Engineer: Which part of the target does this binder cover?

Analyst: The target is the flagellar protein FliL from Negativicutes, possibly just one domain of it. The binder, a nanobody, sits over a strand running from Leu29 to Asn32, the neighbouring loop from Gly23 to Gly28, and one face of a helix that includes Glu66, Thr67, Leu70, Asp71 and Leu74. Tyr41, on another strand, lies at the edge. So the surface offers greasy patches flanked by acidic residues.

Engineer: These are the two sequences, with residues counted straight along each chain rather than in an antibody numbering scheme.

Target: MHVMNKNAAQTEHRDPGVFVKLGDPKEGLIVNVGGVNTGRYLKIGVVLELSPDSVGKDGKIAPANETKILDAVLQVLRAKKAEDFDPSKQGALKINIKEEVNKAFGKDCVYEVYITTFVLQ
Starting binder: QVQLQESGGGLVQPGGSLRLSCAASGRITRSGAMGWFRQAPGKGREFVASILLHNGRTDYTDSVKGRFTISRDNAKNTMYLQMNNLKPEDTATYYCARSALYDLRLPEELVSHWGQGTQVTVSS

Here is the predicted structure of the unmutated complex.
């Protein structure tokens, strides 16, 4: 049994989130970037930590909600220019993804966004 | 492992119709895209139609728009191409294709899985 500082317990999450990996298990998300038939593609691994209220008892997202999440994430990625994918801007990218997914759900469902892989070609 | 098998090809007169099927074995998620390509003898393989799996959006090459309809039965893990008002220039081997790309225009180099092909011949 680990005893935590009373003050530290006041600052931590009460409920653990549910981790959801987006897209293809091997390929993640692959999107066309640059917008003008550039032939440039982003391959990105995105994992969302969602509030438990946002997923089913089996830990899975309903298909309609999965569609909303994927469309929100794709909208963020397609709106970016190539320079916006600089590693130094990943914090901003995570914030944009969180905001658009929460907007699509109409509530604060995203605890955190994780970028697990990132390749711009 | 995903394997794709086309069926429904054949010989048909101009103005006729065919429906191609692409049955997938193995696990296909609701991610990325599926589509149809075709290759006439001595020509390169060209894009025909696509469907995004998560939202059902579709796109078509101009020469088939209004005549061909792509669809998917999620429960049966099967994709279809309904081809109406067929013309001799539609004669080709038709290939089912799978990609993780979230774009309706599938470049051939980003197709991860191909079917074996089914022949469509439009001749009087």
């Amino acid at each position: 049994m680990h005893v935590m500082n009373k003050n530290a317990a006041q600052t931590e999450h009460r409920d653990p989130g549910v981790f959801v990996k987006l897209g293809d298990p091997k390929e993640g998300l692959i999107v066309n970037v640059g917008g003008v038939n550039t032939g440039r593609y982003l391959k990105i691994g995105v994992v969302l930590e969602l509030s438990p209220d946002s997923v089913g008892k089996d830990g899975k997202i309903a298909p309609a909600n999965e569609t909303k999440i994927l469309d929100a994430v794709l909208q963020v990625l397609r709106a970016k220019k190539a320079e916006d994918f600089d590693p130094s801007k990943q914090g901003a990218l995570k914030i944009n993804i969180k905001e658009e997914v929460n907007k699509a759900f109409g509530k604060d469902c995203v605890y955190e966004v994780y970028i697990t892989t990132f390749v711009l070609q | 492992q995903v394997q794709l098998q086309e069926s429904g090809g054949g010989l048909v007169q101009p103005g006729g119709s065919l429906r191609l099927s692409c049955a997938a074995s193995g696990r296909i998620t609701r991610s990325g895209a599926m589509g149809w390509f075709r290759q006439a003898p001595g020509k390169g393989r060209e894009f025909v139609a696509s469907i995004l799996l998560h939202n059902g959006r579709t796109d078509y090459t101009d020469s088939v728009k209004g005549r061909f309809t792509i669809s998917r039965d999620n429960a049966k893990n099967t994709m279809y191409l309904q081809m109406n008002n067929l013309k001799p220039e539609d004669t080709a081997t038709y290939y089912c294709a799978r990609s993780a790309l979230y774009d309706l225009r599938l470049p051939e180099e980003l197709v991860s899985h191909w079917g074996q092909g089914t022949q469509v011949t439009v001749s009087s």

Analyst: Everything here is computed, not measured: the structures are models, and each change in binding is read from how a structure prediction model rates the interface of that variant. In the starting model, the binder's third loop does much of the work. Its Leu101 and Tyr102 lie against the strand and helix, while His54 and Asn55 in the second loop reach the helix.

Engineer: Start with Leu101 to Ile, in the third loop. Would that variant bind the target more weakly than the starting design, or more strongly?

Analyst: Probably neither; the prediction is roughly equal, so the starting design stays the reference. Leu101 touches the target's Ile30, Val31 and Tyr41. Isoleucine keeps Ile30 and Tyr41 but loses Val31, while the binder's Ala100 gains a contact with Asp24. The two side chains are equally greasy and similar in size, which may be why little changes.

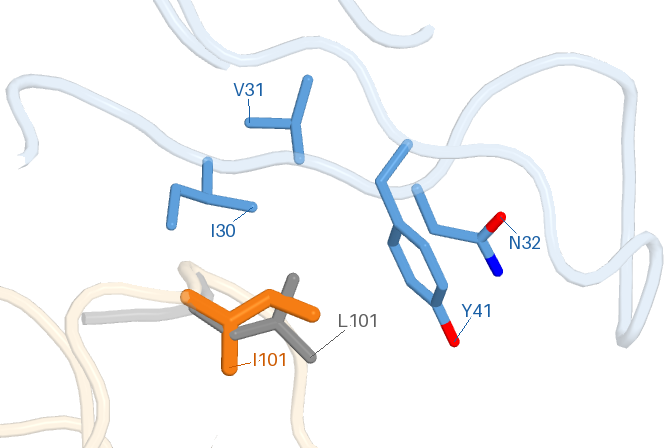
Close-up of Leu101 to Ile near the target's Ile30, Val31, Asn32 and Tyr41, with the old side chain gray, the new one orange and the target blue. In every panel, a dashed line is a polar contact in that particular model; the text follows the consensus of the predictions, so the two can differ.

Engineer: Next is Leu110 to Met, near the end of the same loop. Does that variant bind less or more avidly than the starting design?

Analyst: More avidly, by a plain margin in the prediction, so Met110 is carried forward. Both side chains rest on the target's Tyr41, and no other contact changes. Methionine is longer and more flexible, and may suit the ring better, but the contacts themselves don't show why it gains.

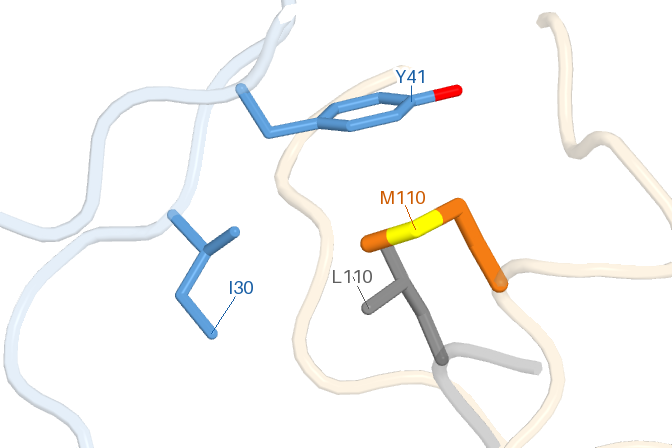
Close-up of Leu110 to Met near the target's Ile30 and Tyr41.

Engineer: With Met110 in place, take Arg105 to Tyr, also in the third loop. Should this variant bind worse than the best design so far?

Analyst: No, about the same is expected, and the reference doesn't change. Arg105 has no lasting contact with the target. Tyrosine finds one, against Val36, yet that brings no predicted benefit. Perhaps a single contact out there adds little.

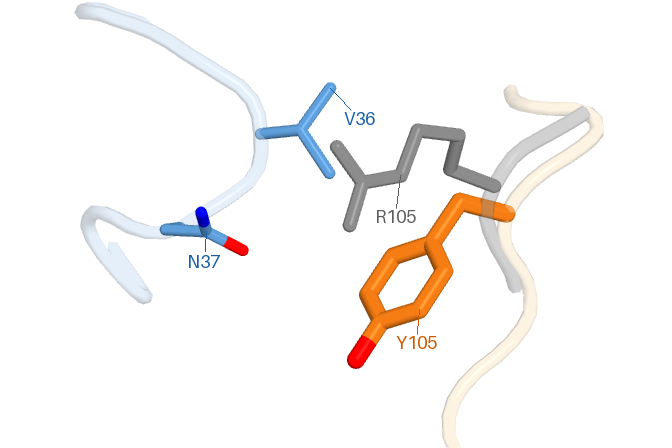
Close-up of Arg105 to Tyr near the target's Val36 and Asn37.

Engineer: Back to position 101, now Leu101 to Lys. Does this change damage the interface?

Analyst: Yes, predicted binding suffers badly, and the change is dropped. Leucine sits against Ile30, Val31 and Tyr41, whereas the model can't settle on a reliable position for the lysine. A likely reason is that a charged side chain is a poor match for this greasy patch.

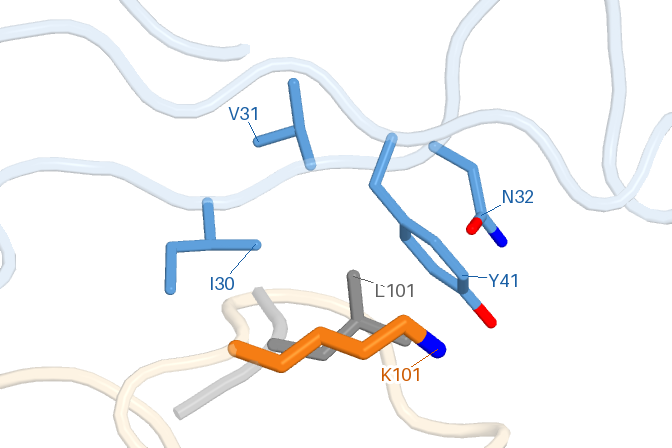
Close-up of Leu101 to Lys near the target's Ile30, Val31, Asn32 and Tyr41.

Engineer: Its neighbour is next: Tyr102 to Ala. Weaker than the best design so far, or stronger?

Analyst: Weaker, most likely, so Tyr102 stays. The tyrosine side chain lies against the target's Leu29 and Leu74, while its backbone hydrogen-bonds to Ile30 and Arg78. Alanine keeps both backbone bonds and touches Leu74, but loses Leu29. New contacts from the binder's Arg30, Ser31 and His54 don't make up for it. The lost bulk probably matters, since the backbone bonds survive.

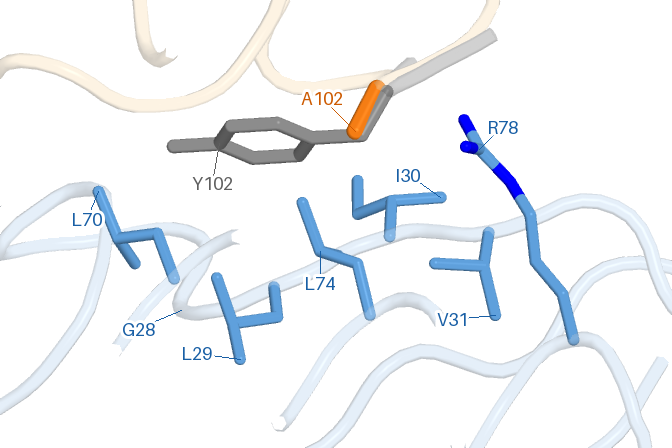
Close-up of Tyr102 to Ala near the target's Gly28, Leu29, Ile30, Val31, Leu70, Leu74 and Arg78.

Engineer: Further along the third loop, consider Pro107 to Ile. Is this variant less or more avid than the best design so far?

Analyst: Less avid, according to the prediction, and proline is kept. Either residue only grazes the target's Tyr41, and Tyr102 even picks up a contact with Gly23. The contacts don't explain the loss. Proline is the more rigid residue, so the loop's shape may be involved.

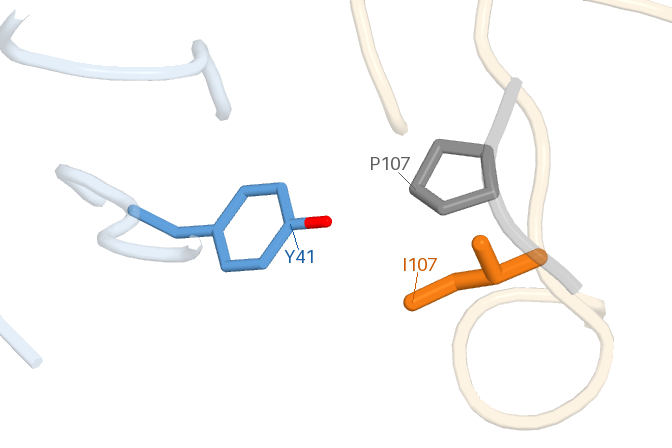
Close-up of Pro107 to Ile near the target's Tyr41.

Engineer: Now the second loop, with Asn55 to Thr. Should we expect worse binding than the best design so far?

Analyst: Yes, much worse in the prediction, so asparagine remains. Asn55 hydrogen-bonds to the target's Asp71. Threonine makes no lasting contact, and His54 beside it also loses its hydrogen bond to Asp71, gaining only a touch on Leu74. The shorter side chain probably can't replace what asparagine offers the acid.

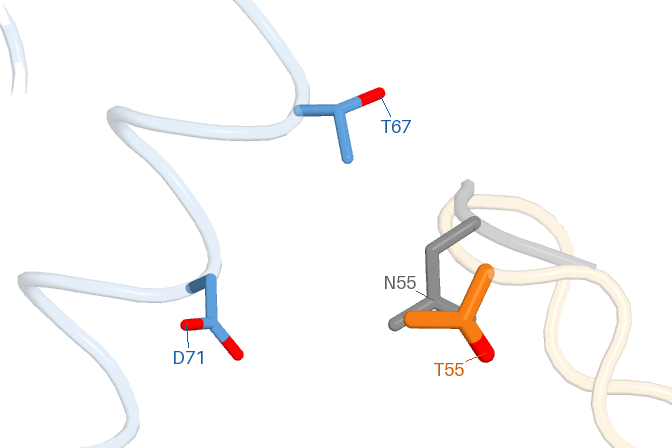
Close-up of Asn55 to Thr near the target's Thr67 and Asp71.

Engineer: What about a large residue there, Asn55 to Tyr? Does it harm the interface?

Analyst: Yes, predicted binding again falls sharply, and the change isn't kept. The hydrogen bond to Asp71 is gone, and the model gives no dependable placement for the tyrosine. Its bulk may simply not fit where asparagine does.

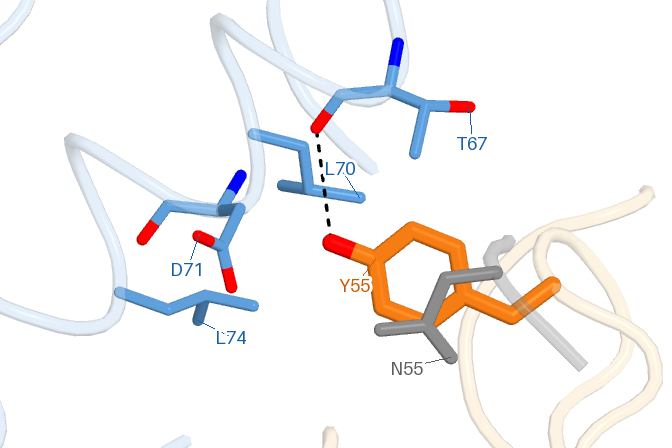
Close-up of Asn55 to Tyr near the target's Thr67, Leu70, Asp71 and Leu74.

Engineer: Return to the third loop for Ala100 to Leu. Weaker or stronger than the best design so far?

Analyst: Stronger, most likely, and plainly so in the prediction; the best design now carries Leu100 as well as Met110. Alanine touches only Glu27 of the target, while leucine covers both Asp24 and Glu27. The binder's Ser31 also gains a hydrogen bond to the backbone of Asp24. The larger side chain probably helps by covering more of the loop, even though its neighbours there are acidic.

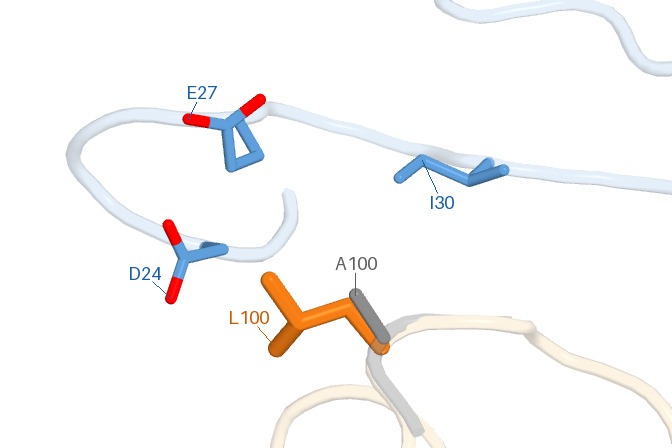
Close-up of Ala100 to Leu near the target's Asp24, Glu27 and Ile30.

Engineer: On that design, try Tyr102 to Ser. Is it less or more avid?

Analyst: Less avid, the model suggests, so tyrosine stays. It now touches Leu29, Leu70 and Leu74, and serine keeps only Leu74, along with the backbone bonds to Ile30 and Arg78. Ser31 also loses its contacts with Asp24, while Arg30 and His54 gain some on the helix. As with alanine, a small side chain likely leaves the leucines poorly covered.

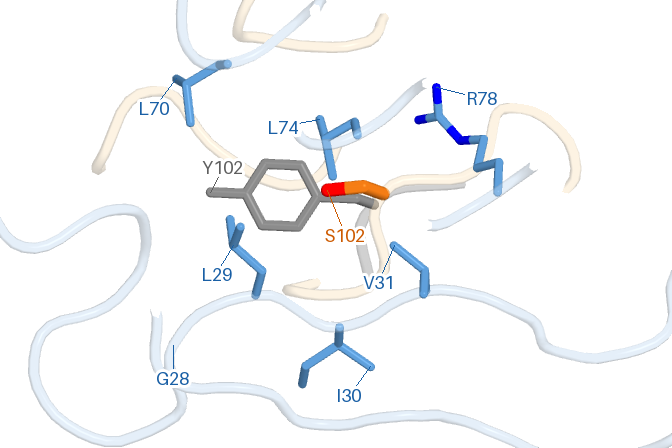
Close-up of Tyr102 to Ser near the target's Gly28, Leu29, Ile30, Val31, Leu70, Leu74 and Arg78.

Engineer: In the first loop, there is Arg30 to Lys. Would this variant be worse than the best design so far?

Analyst: No, about the same is predicted, and arginine is retained. Arg30 forms a salt bridge with the target's Glu66 and a hydrogen bond to Thr67. Lysine keeps the positive charge but makes no lasting contact. Since losing both bonds costs nothing noticeable, they probably contribute little in this model.

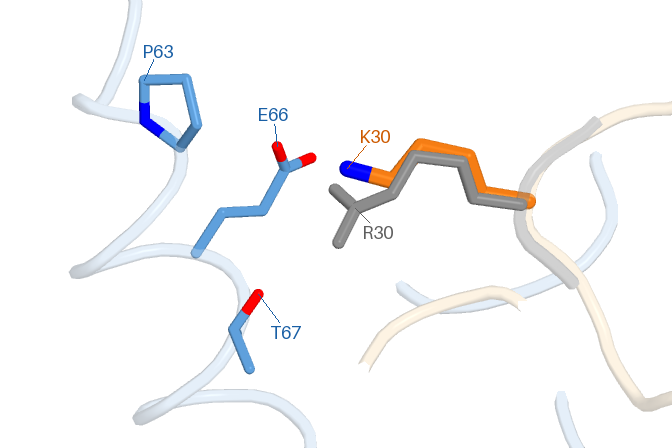
Close-up of Arg30 to Lys near the target's Pro63, Glu66 and Thr67.

Engineer: Pro107 to Ile was tested before Leu100 arrived. Does it damage the interface of the current design?

Analyst: Yes, and the predicted loss is now large, so proline stays. Again both residues merely skim Tyr41, and no other contact shifts. The contacts leave the drop unexplained, though a change in the loop's stiffness remains possible.

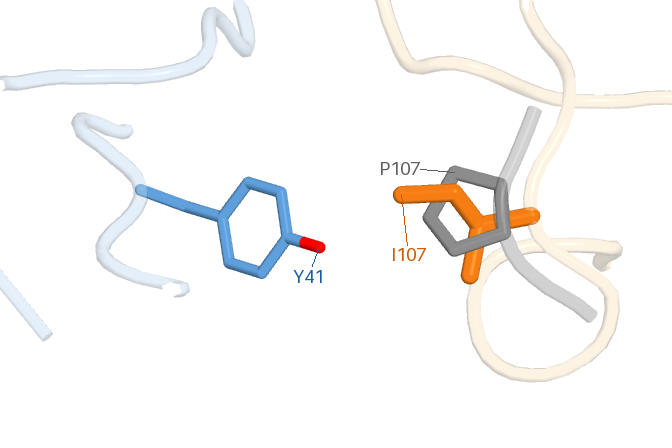
Close-up of Pro107 to Ile, in the design carrying Leu100, near the target's Tyr41.

Engineer: And a big aromatic residue there, Pro107 to Trp? Weaker or stronger?

Analyst: Weaker, most likely, and it is set aside. Tryptophan swaps the slight touch on Tyr41 for a firmer contact with Gly39. That extra contact doesn't rescue the prediction, so proline's value probably isn't in what it touches.

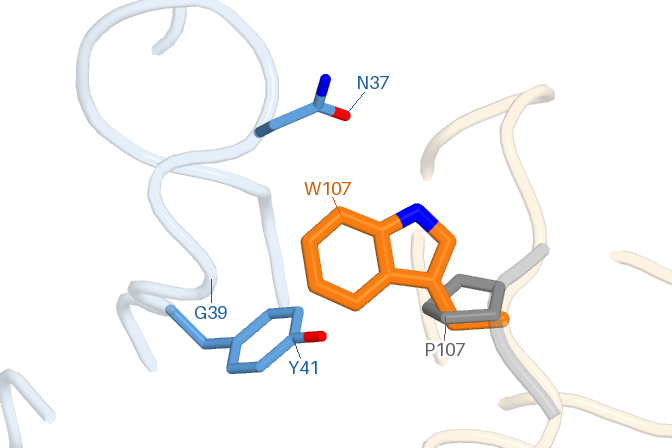
Close-up of Pro107 to Trp near the target's Asn37, Gly39 and Tyr41.

Engineer: Leu101 to Phe keeps that position greasy but makes it larger. Less or more avid than the best design so far?

Analyst: Less avid in the prediction, so leucine holds its place. Phenylalanine still meets Ile30 and Val31, but trades Tyr41 for Asn32. The bulkier ring probably can't settle as leucine does, and it ends up beside a polar residue.

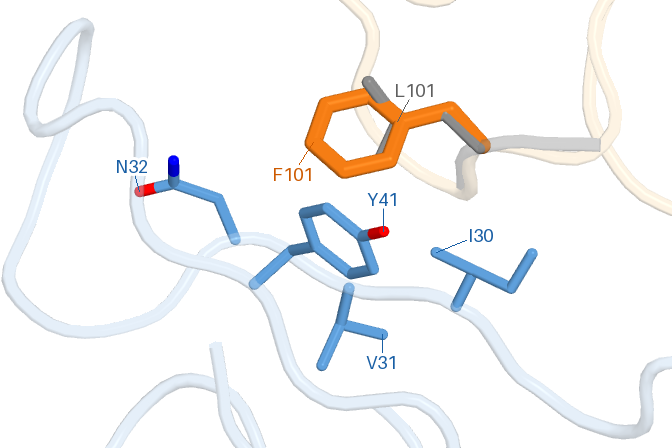
Close-up of Leu101 to Phe near the target's Ile30, Val31, Asn32 and Tyr41.

Engineer: With acids near position 100, Leu100 to His seems worth asking about. Should it bind worse?

Analyst: No, about the same is expected, and Leu100 is kept. Histidine stays on Glu27 but leaves Asp24. Nearby, Thr29 gains a hydrogen bond to Asp24, and Ser31 exchanges its bond to that residue's backbone for a contact with Gly23. These gains and losses may roughly cancel.

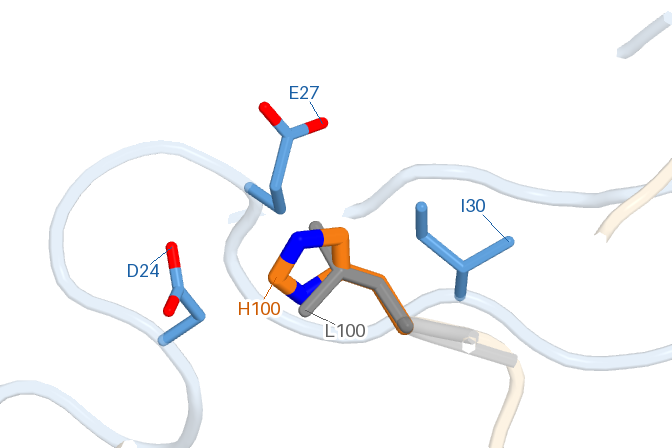
Close-up of Leu100 to His near the target's Asp24, Glu27 and Ile30.

Engineer: Back in the second loop, does Asn55 to Trp harm the interface?

Analyst: Yes, severely, by the prediction, and asparagine stays. Tryptophan lies on Leu70 and Leu74, but the hydrogen bond to Asp71 is lost. His54 loses its own bond to Asp71 too, and now meets Glu66 and Thr67 with its side chain. Greasy contact apparently doesn't repay the lost polar ones.

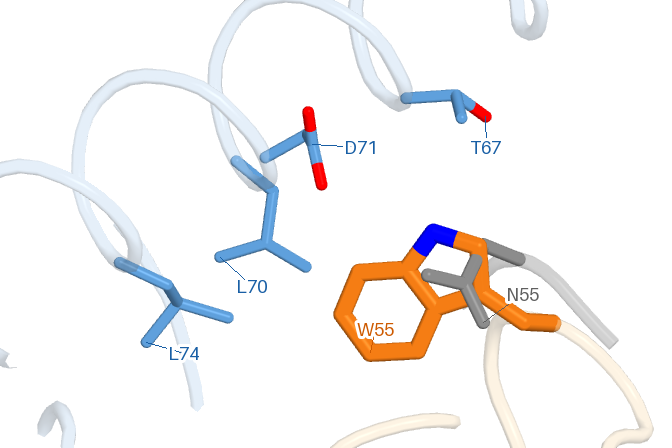
Close-up of Asn55 to Trp near the target's Thr67, Leu70, Asp71 and Leu74.

Engineer: Asn55 to Gln keeps the same chemical group on a longer arm. Weaker or stronger than the best design so far?

Analyst: Weaker, most likely, though the predicted drop is smaller than with threonine, tyrosine or tryptophan. Glutamine only brushes Thr67 and Asp71, without the hydrogen bond. The amide alone isn't enough; the extra length probably puts it out of place.

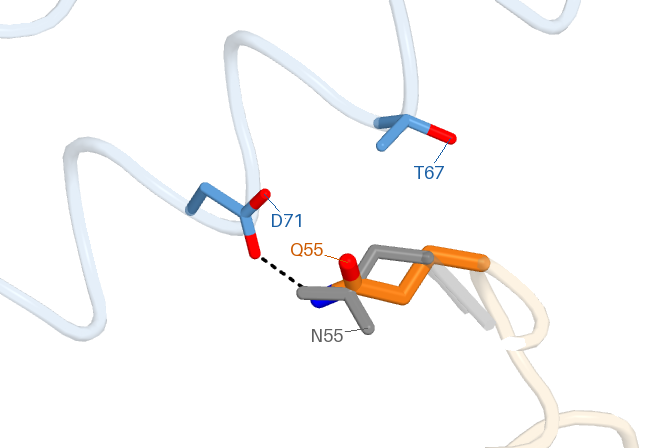
Close-up of Asn55 to Gln near the target's Thr67 and Asp71.

Engineer: So which design stands at the end?

Analyst: The one with Leu110 to Met and Ala100 to Leu. It is predicted to bind far better than the starting design, and the model is confident of its interface. Whether it really binds is unknown.

Final binder: QVQLQESGGGLVQPGGSLRLSCAASGRITRSGAMGWFRQAPGKGREFVASILLHNGRTDYTDSVKGRFTISRDNAKNTMYLQMNNLKPEDTATYYCARSLLYDLRLPEEMVSHWGQGTQVTVSS

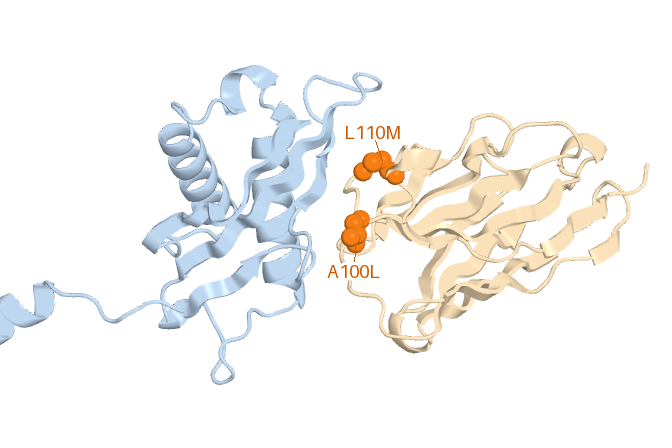
The whole final complex, with the target pale blue, the binder pale orange, and the side chains that differ from the start as orange spheres.

Engineer: What does this target want from a binder?

Analyst: The predictions favor a mid-sized, greasy side chain at 101, against Ile30, Val31 and Tyr41: leucine or isoleucine, not lysine, and not the bulkier phenylalanine. At 102 they favor tyrosine, which covers the target's leucines; alanine and serine fall short even with the backbone bonds intact. Position 55 wants asparagine, bonded to Asp71, and all four replacements lose ground.

At 100, leucine beats alanine beside Asp24 and Glu27, and histidine does about as well as leucine. At 110, methionine is favored over leucine against Tyr41, for reasons the contacts don't reveal. Proline is best kept at 107, since isoleucine and tryptophan both hurt the prediction, again without a clear cause. Positions 30 and 105 look tolerant of the single change tried at each.

The broader lesson from these predictions is to match greasy with greasy at the strand, keep the precise polar contact on the helix, and not assume that an added contact will improve the predicted binding.